Q: The target is an archaeal GTP-dependent dephospho-CoA kinase, with this sequence: MKDLKVTKELRPLLKKPFGKVFKGEGTEPAESIKENLKGEKVIVVGDVTLKNILAVGIKPSLAIIDLKTKREITQEPAFNEKTINAKNPSGMITEELWDKIHEGMEAPGSLIVVDGEEDLAVLPCILEADWDSIVLYGQPNEGIVMVRVTEEKKFDAGTIIKMIMDQDKWKPKTEEK

The starting minibinder is: MEEFIEKIKNAKTEKELKKVLQELIEDLEGFDFSSPEDYEEKIRGYKAVGALIKERREEIKAEEQ

The predicted pose of the binder on its target:
Amino acid sequence: MKDLKVTKELRPLLKKPFGKVFKGEGTEPAESIKENLKGEKVIVVGDVTLKNILAVGIKPSLAIIDLKTKREITQEPAFNEKTINAKNPSGMITEELWDKIHEGMEAPGSLIVVDGEEDLAVLPCILEADWDSIVLYGQPNEGIVMVRVTEEKKFDAGTIIKMIMDQDKWKPKTEEK
Amino acid sequence: MEEFIEKIKNAKTEKELKKVLQELIEDLEGFDFSSPEDYEEKIRGYKAVGALIKERREEIKAEEQ
């Protein structure tokens, strides 16, 4: 799979939540999410989201943060048993990032540190995760999005990936998907 | 599409179903759409077959009890 470049035209598709939005500030969304968990594998994208779920005792099997956040941390996160580095320039989903996500899914307790932008990792996370895994990521100014990984969510993510792959062929009419 | 439906019916384990799902997503990834209408119609078709995967998974779970 080659590197994927997400154009500004397609970025709005990534802003629509893939799952339920748990609203609030600070640890409120994470506390509500904890009440909804029943032992599922948890994958988290984003430093603020990671910090909030750790604060309420949720232990992710995989977390993805950017390099700037890693340099600001003075102590290792409690869940982290393995650190993986990946390069992912802004606006891209690189083959390297995707491969490292696959690796991290097979090594519980992994932290992927992204040199670049990590927010687009939500798509490969949904596609790589086992059925019924939980993917958590931040919705700016709203809270935390909780995605239960089902076949439907994998098709939603895969459709977006296909649109990214085909973006130069012709333009899809469904911009609000 | 009938090829995928056959594979779903014959799958005996969750692992086999995950493989079929992955193949179906890869088929979508490689599909050469001819028009916007074809795109939406085909996506709807893929999701309908995906719903069969969900149903087969529940059957397999029931069989394992």

A: All structures and effects on binding described here come from computational prediction, not from laboratory measurement.

Q: Could E14L/G50E cost the binder some of its predicted grip on the target?

A: No, the predicted grip tightens, and both substitutions are kept. In the binder's third helix, Gly50 only grazes the target's Glu151 and Phe155. Glu50 packs against both and hydrogen-bonds to the backbone of Glu152, despite sharing Glu151's negative charge. In the second helix, Leu14 touches the target's Trp131 less than Glu14 does. Position 50 looks the likelier source of the gain, though the two are not separated.

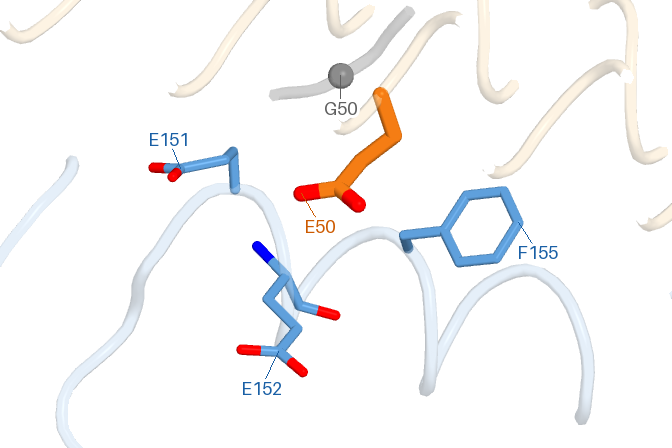
G50E beside the target's Glu151, Glu152 and Phe155, with the old side chain in gray, the new one in orange and target residues in blue. Dashes in these pictures mark polar contacts in a single prediction; the text counts only contacts that most of the models share.

Q: Does Y46F weaken or strengthen modelled binding?

A: It weakens it sharply, leaving no reliable bound arrangement, so Tyr46 stays. This third-helix tyrosine rests on the target's Phe155. Phenylalanine lacks only the hydroxyl, and the ring contact does not explain why that matters so much.

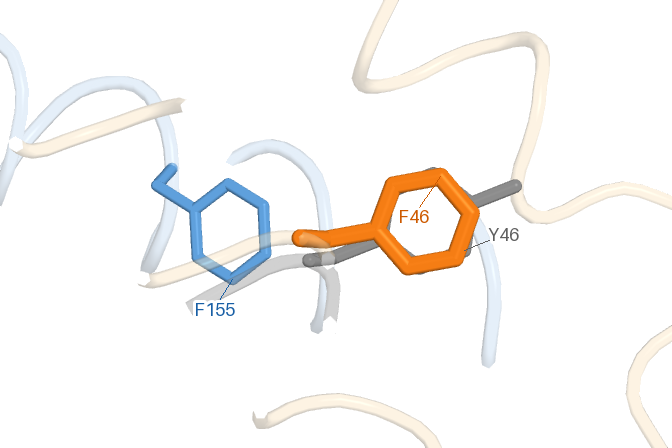
Y46F next to the target's Phe155.

Q: Can you tell me whether L14D/F33H weakens or strengthens the expected grip?

A: It is expected to weaken it, and the pair is dropped. In the binder's loop, Phe33 lies against the target's Lys169 and Trp170. His33 keeps Lys169 and hydrogen-bonds to Asp166, but leaves Trp170. Asp14 packs on the target's Trp131, while the binder's Lys18 loses a salt bridge to Asp130. Either substitution could be responsible.

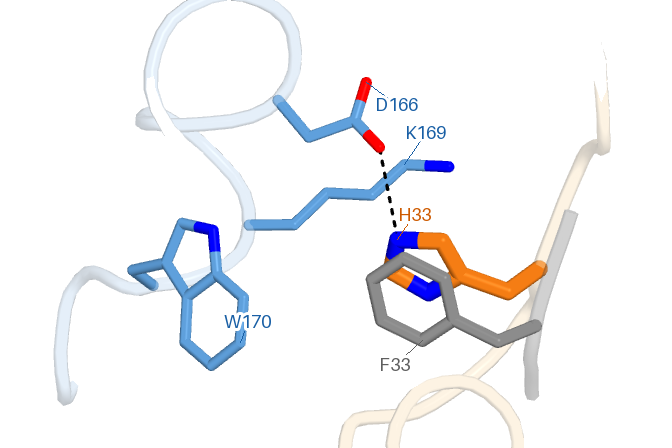
F33H with the target's Asp166, Lys169 and Trp170.

Q: Might F33Y loosen the predicted hold?

A: No, the predicted hold firms up, and Tyr33 joins the best design so far. It gives up phenylalanine's packing on the target's Lys169 and Trp170 for a hydrogen bond to Asp166, and the binder's Asp32 loses its salt bridge to Lys169. The hydroxyl's bond to the carboxylate plausibly outweighs these losses. His33 makes such a bond too, but its candidate also carries L14D.

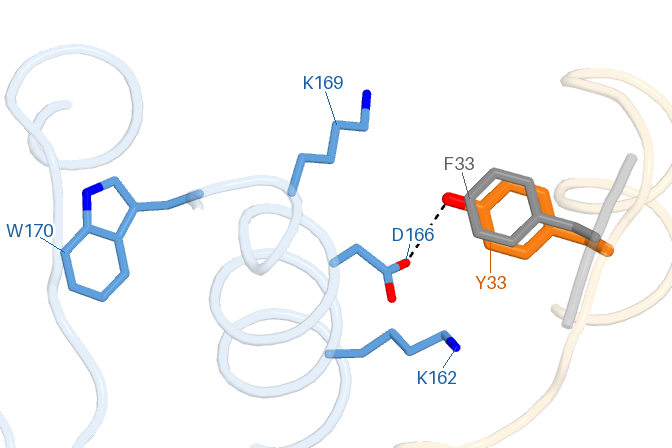
F33Y among the target's Lys162, Asp166, Lys169 and Trp170.

Q: Does K18L/L21W/K54Y weaken or strengthen computed binding?

A: Computed binding is far weaker, with no trustworthy placement of the binder, and all three are discarded. They replace Lys18, which pairs with the target's Asp130; Leu21, which sits against Trp131, Glu151 and Lys154; and Lys54, which leans on Glu151. Two bulky rings may crowd this patch, but no single substitution can be blamed.

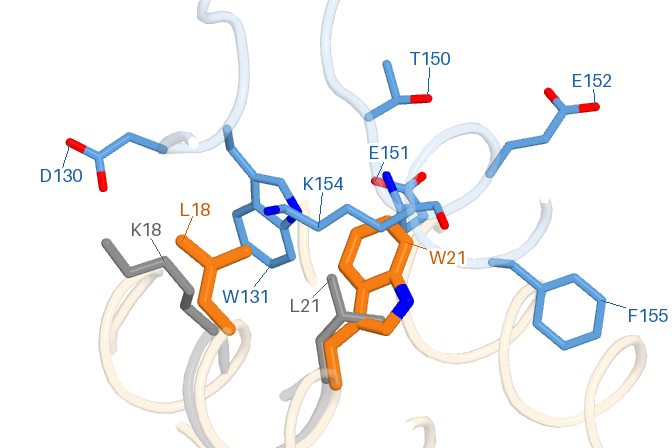
L21W and K18L, overlaid on the earlier design's pose, near the target's Asp130, Trp131, Glu151 and Lys154.

Q: Would you say L17N/L21Y/E50D weakens or strengthens the modelled grip?

A: It greatly weakens it in the model, which finds no convincing complex, so none is retained. Asn17 puts a polar amide where leucine covers the target's Trp131, and Tyr21 adds bulk and a hydroxyl to the neighbouring patch. Asp50, one carbon shorter than glutamate, may not reach the backbone of the target's Glu152. Any of these could contribute.

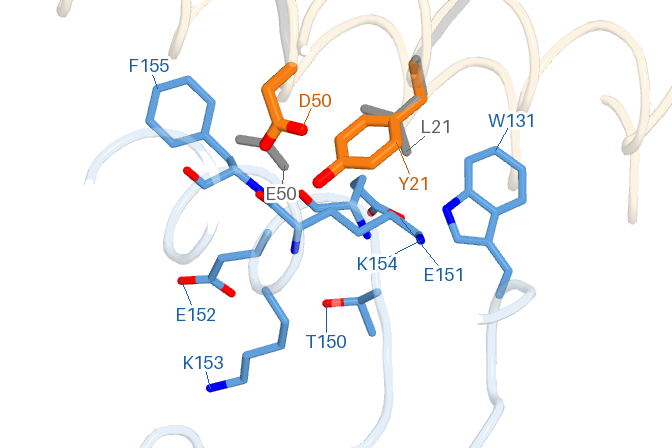
L21Y and E50D, placed on the earlier design's pose, with the target's Trp131, Glu151, Glu152, Lys154 and Phe155.

Q: Could I43F/K47L/K54R cost some predicted affinity?

A: Yes, predicted affinity falls steeply, no dependable pose emerges, and the candidate is set aside. All three lie in the binder's third helix, where Ile43 brushes the target's Phe155, Lys47 packs on it, and Lys54 contacts Glu151. The new side chains may fit this face poorly, but their separate effects are unknown.

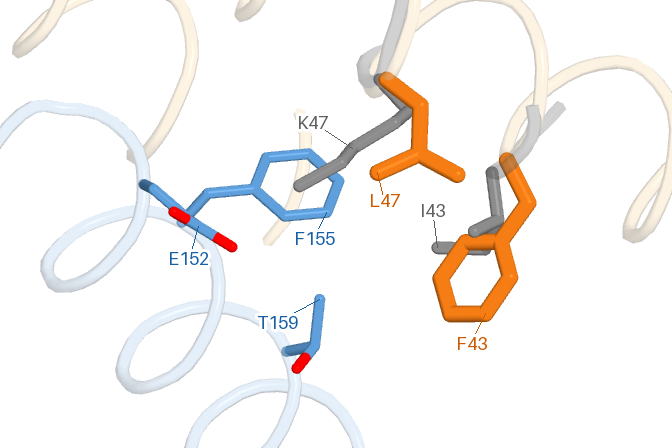
I43F and K47L, superimposed on the earlier design's pose, by the target's Glu152, Phe155 and Thr159.

Q: Does L21V weaken or strengthen predicted binding?

A: It weakens predicted binding considerably, so Leu21 remains. Leucine spans the target's Trp131, Glu151 and Lys154, whereas valine reaches only Glu151. The binder shifts, its Leu17 leaving Trp131 and its Lys18 trading Asp130 for Glu151. Valine is probably too short to seat the second helix here.

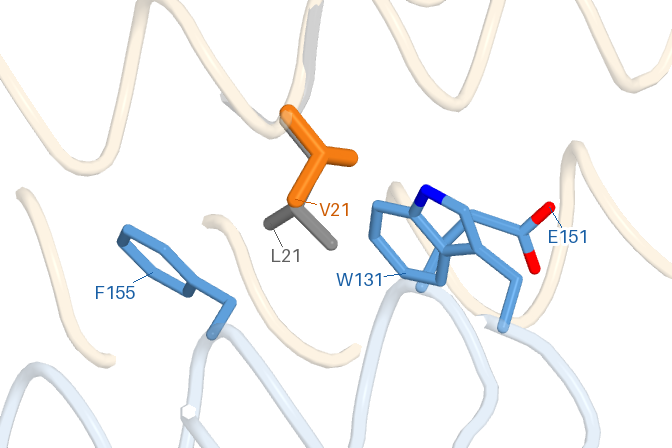
L21V, with the old binder laid onto the new pose, beside the target's Trp131, Glu151 and Phe155.

Q: Can you say whether K18A weakens or strengthens the computed grip?

A: The computed grip strengthens, and Ala18 is carried forward. The salt bridge to the target's Asp130 disappears, and alanine's methyl group settles against Trp131. The binder's Tyr39 also gains contact with the target's Trp170. A small, helix-friendly side chain against the indole ring seems worth more than a flexible lysine's charge pair.

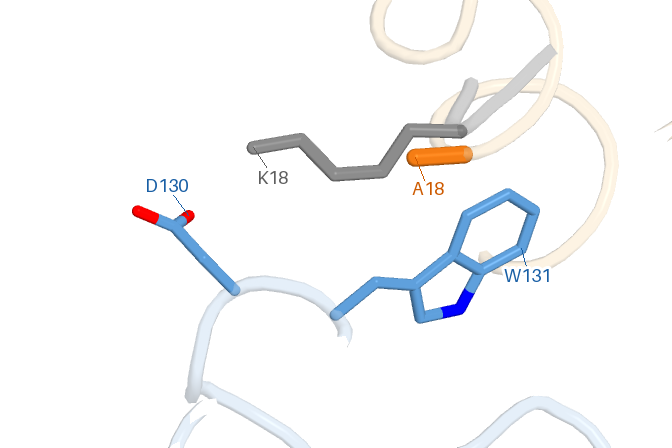
K18A by the target's Asp130 and Trp131.

Q: Could E50H take away some of the expected grip?

A: Yes, the expected grip loosens greatly, and Glu50 is retained. Histidine still packs around the target's Glu151 and Phe155 and removes the like-charge pairing, but it loses the hydrogen bond to the Glu152 backbone. This suggests that the bond matters more than the repulsion, and that filling the space is not enough.

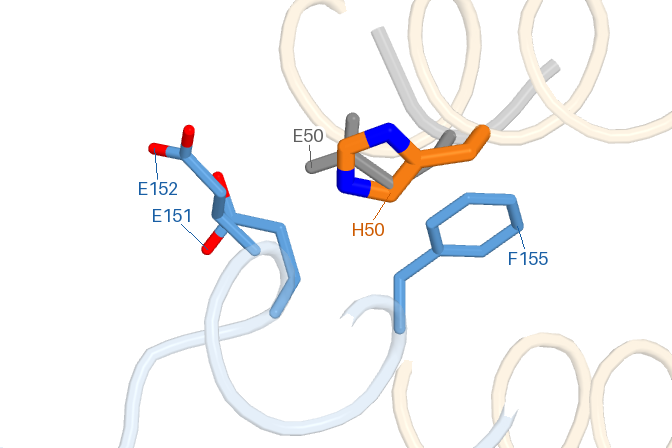
E50H against the target's Glu151, Glu152 and Phe155.

Q: Does S34E weaken or strengthen binding in the model?

A: Neither; modelled binding is about steady, and Ser34 stays. Neither side chain at this binder loop position makes lasting contact with the target. The adjacent Tyr33 adds some packing on the target's Asp166, to no clear benefit.

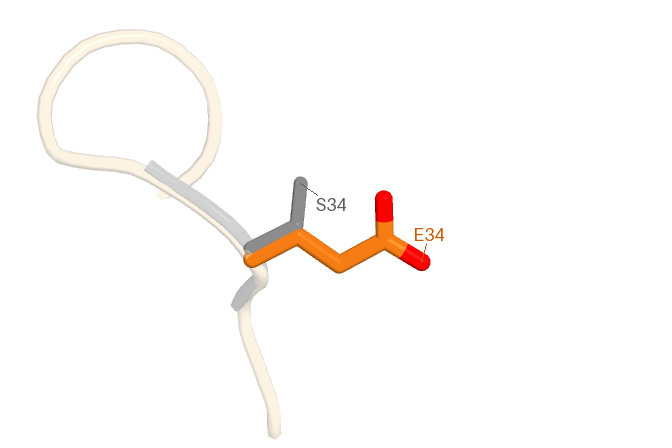
S34E, with no target residue near enough to be drawn.

Q: Can you tell me whether G30H weakens or strengthens the predicted hold?

A: Neither, the predicted hold is essentially unchanged, so it is not adopted. At the end of the binder's second helix, Gly30 skims the target's Lys162, while His30 packs on Met165. The binder's Glu29 meanwhile loses its backbone hydrogen bond to Lys162, so gain and loss may cancel.

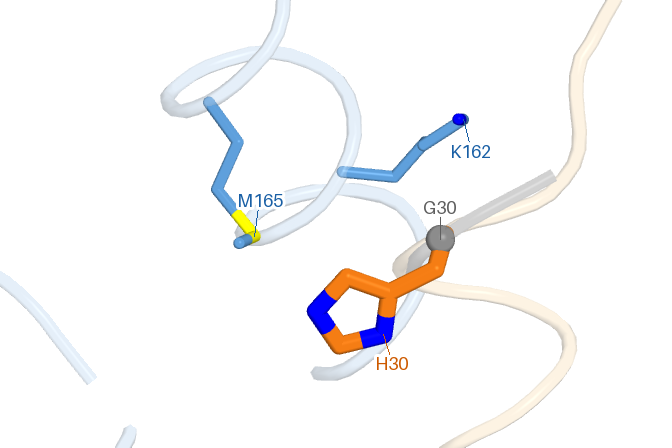
G30H near the target's Lys162 and Met165.

Q: Could L28I cost any of the computed grip?

A: No, the computed grip stays much as before, and Leu28 is kept. Both second-helix side chains pack on the target's Phe155, with isoleucine exchanging Lys162 for Thr159. The binder's Ala18 and Ile25 lose some packing. The site appears to accept either hydrophobic shape.

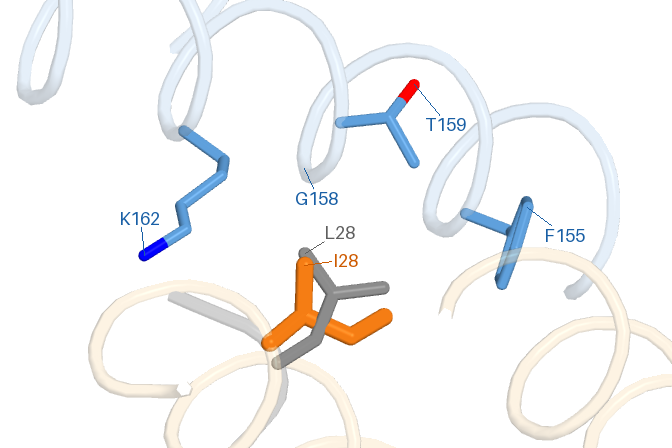
L28I with the target's Phe155, Gly158, Thr159 and Lys162.

Q: Does K61H weaken or strengthen expected binding?

A: Neither; expected binding is roughly level, and Lys61 remains. The position is near the end of the binder's third helix, where neither residue consistently touches the target, which probably explains the indifference.

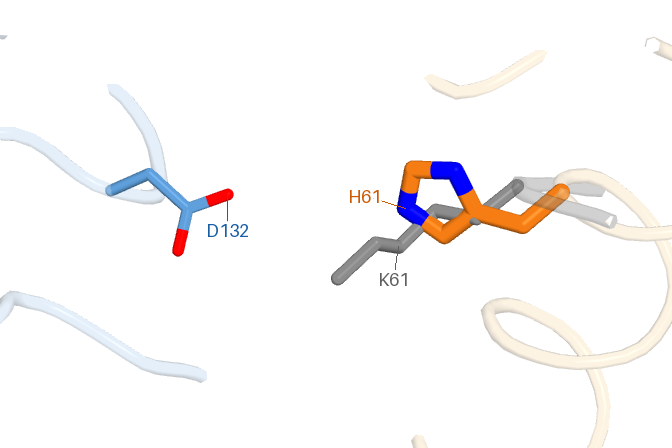
K61H in the vicinity of the target's Asp132.

Q: Would you say L21F/E29I/I53S weakens or strengthens the modelled grip?

A: It strengthens the modelled grip, and all three enter the best design so far. Phe21 keeps leucine's contacts with the target's Trp131, Glu151 and Lys154. Ile29 preserves glutamate's packing on Ile161 and Met165 and its backbone bond to Lys162, and also covers Gly158. In the third helix, Ser53 only brushes Trp131, where isoleucine packs. A hydrophobic residue at 29 should suit its largely nonpolar surroundings, but the credit cannot be divided.

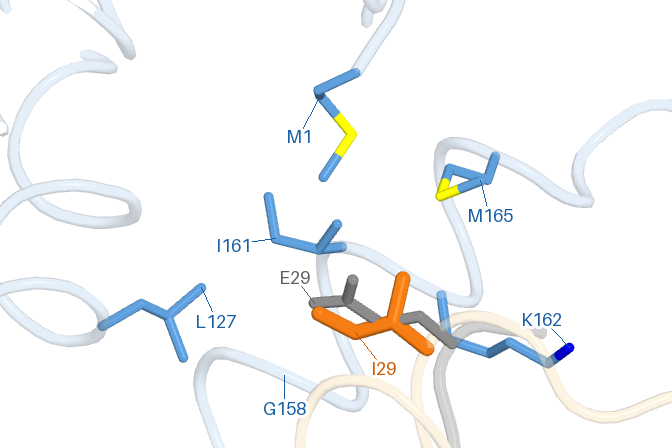
E29I beside the target's Gly158, Ile161, Lys162 and Met165.

Q: Might Q22I/L28N/Y46L loosen the predicted grip?

A: Yes, the predicted grip loosens drastically, with no credible docking, and the candidate is dropped. Gln22 hardly reaches the target's Leu127, but Leu28 covers Phe155, Gly158 and Thr159, and Tyr46 also meets Phe155. Making one of these two polar and stripping the other's ring probably undermines that patch, though neither effect is isolated.

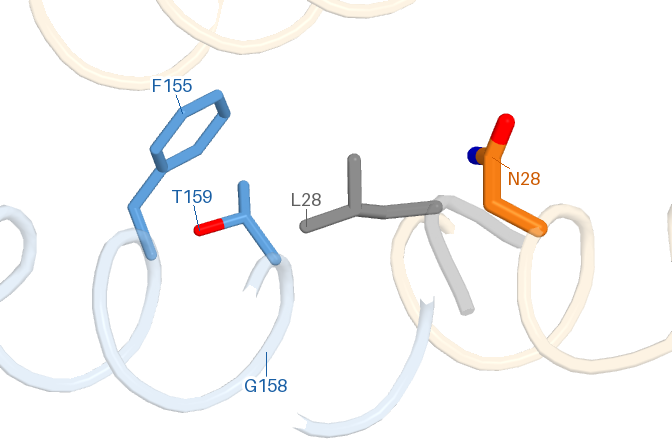
L28N, laid onto the earlier design's pose, with the target's Phe155, Gly158 and Thr159.

Q: Does S53T weaken or strengthen computed binding?

A: Neither; computed binding barely moves, so Ser53 stays. Threonine's extra methyl group turns a glancing touch on the target's Trp131 into packing, while the binder's Glu50 comes close to the like-charged Glu151. Extra contact at 53 seems to bring little on balance.

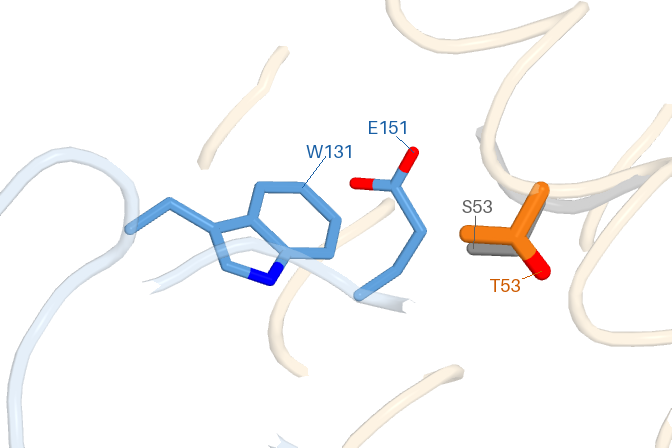
S53T near the target's Trp131 and Glu151.

Q: Can you say whether F21Y/K47N weakens or strengthens the expected hold?

A: It weakens the expected hold severely, and both are rejected. The binder adopts a different pose. Tyr21 leaves the target's Trp131 and Glu151 to lie on Lys154, Phe155 and Gly158, while Asn47 hydrogen-bonds to Lys162 in place of lysine's packing on Phe155. A hydroxyl may be unwelcome at 21, but both candidates with tyrosine there carry other substitutions.

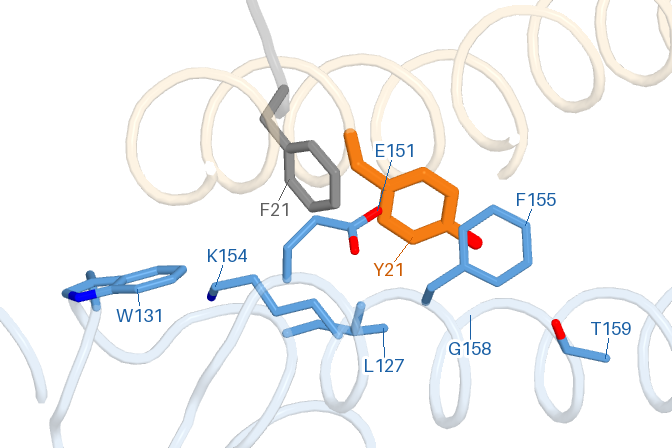
F21Y with the target's Trp131, Glu151, Lys154, Phe155 and Gly158.

Q: Which design comes out best overall?

A: The one combining E14L/K18A/L21F/E29I/F33Y/G50E/I53S. It is predicted to bind far better than the starting design, with a confidently modelled interface. Its sequence is: MEEFIEKIKNAKTLKELAKVFQELIEDLIGFDYSSPEDYEEKIRGYKAVEALSKERREEIKAEEQ

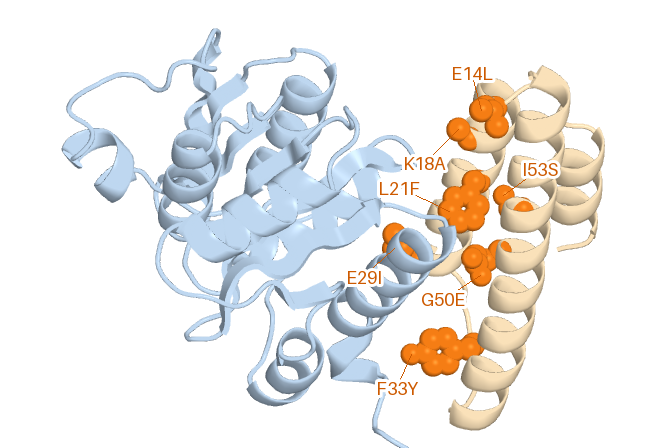
The whole final complex, with the target in pale blue, the binder in pale orange and side chains that differ from the start as orange spheres.

Q: What does this target want from a binder?

A: The predictions favor nonpolar cover for the target's Trp131, supplied by the binder's Leu17, a small Ala18, and leucine or phenylalanine at 21. Along the target's helix from Phe155 to Met165, they favor leucine or isoleucine at binder position 28 and accommodate isoleucine at 29. The binder's Tyr46 and Lys47 flank Phe155.

The favored polar anchors are the binder's Glu50, bonded to the Glu152 backbone, and Tyr33, bonded to Asp166. The binder's backbone at 29 and 31 also holds Lys162, and its Arg57 forms salt bridges with Asp132 and Glu151. The substitutions tried alone at binder positions 30, 34, 53 and 61 make little predicted difference.

The clearest things to avoid are valine at 21, phenylalanine at 46 and histidine at 50. Tyrosine or tryptophan at 21, asparagine at 17 or 28, and replacements for Lys47 or Lys54 also look risky in the predictions, though each appears only alongside other substitutions.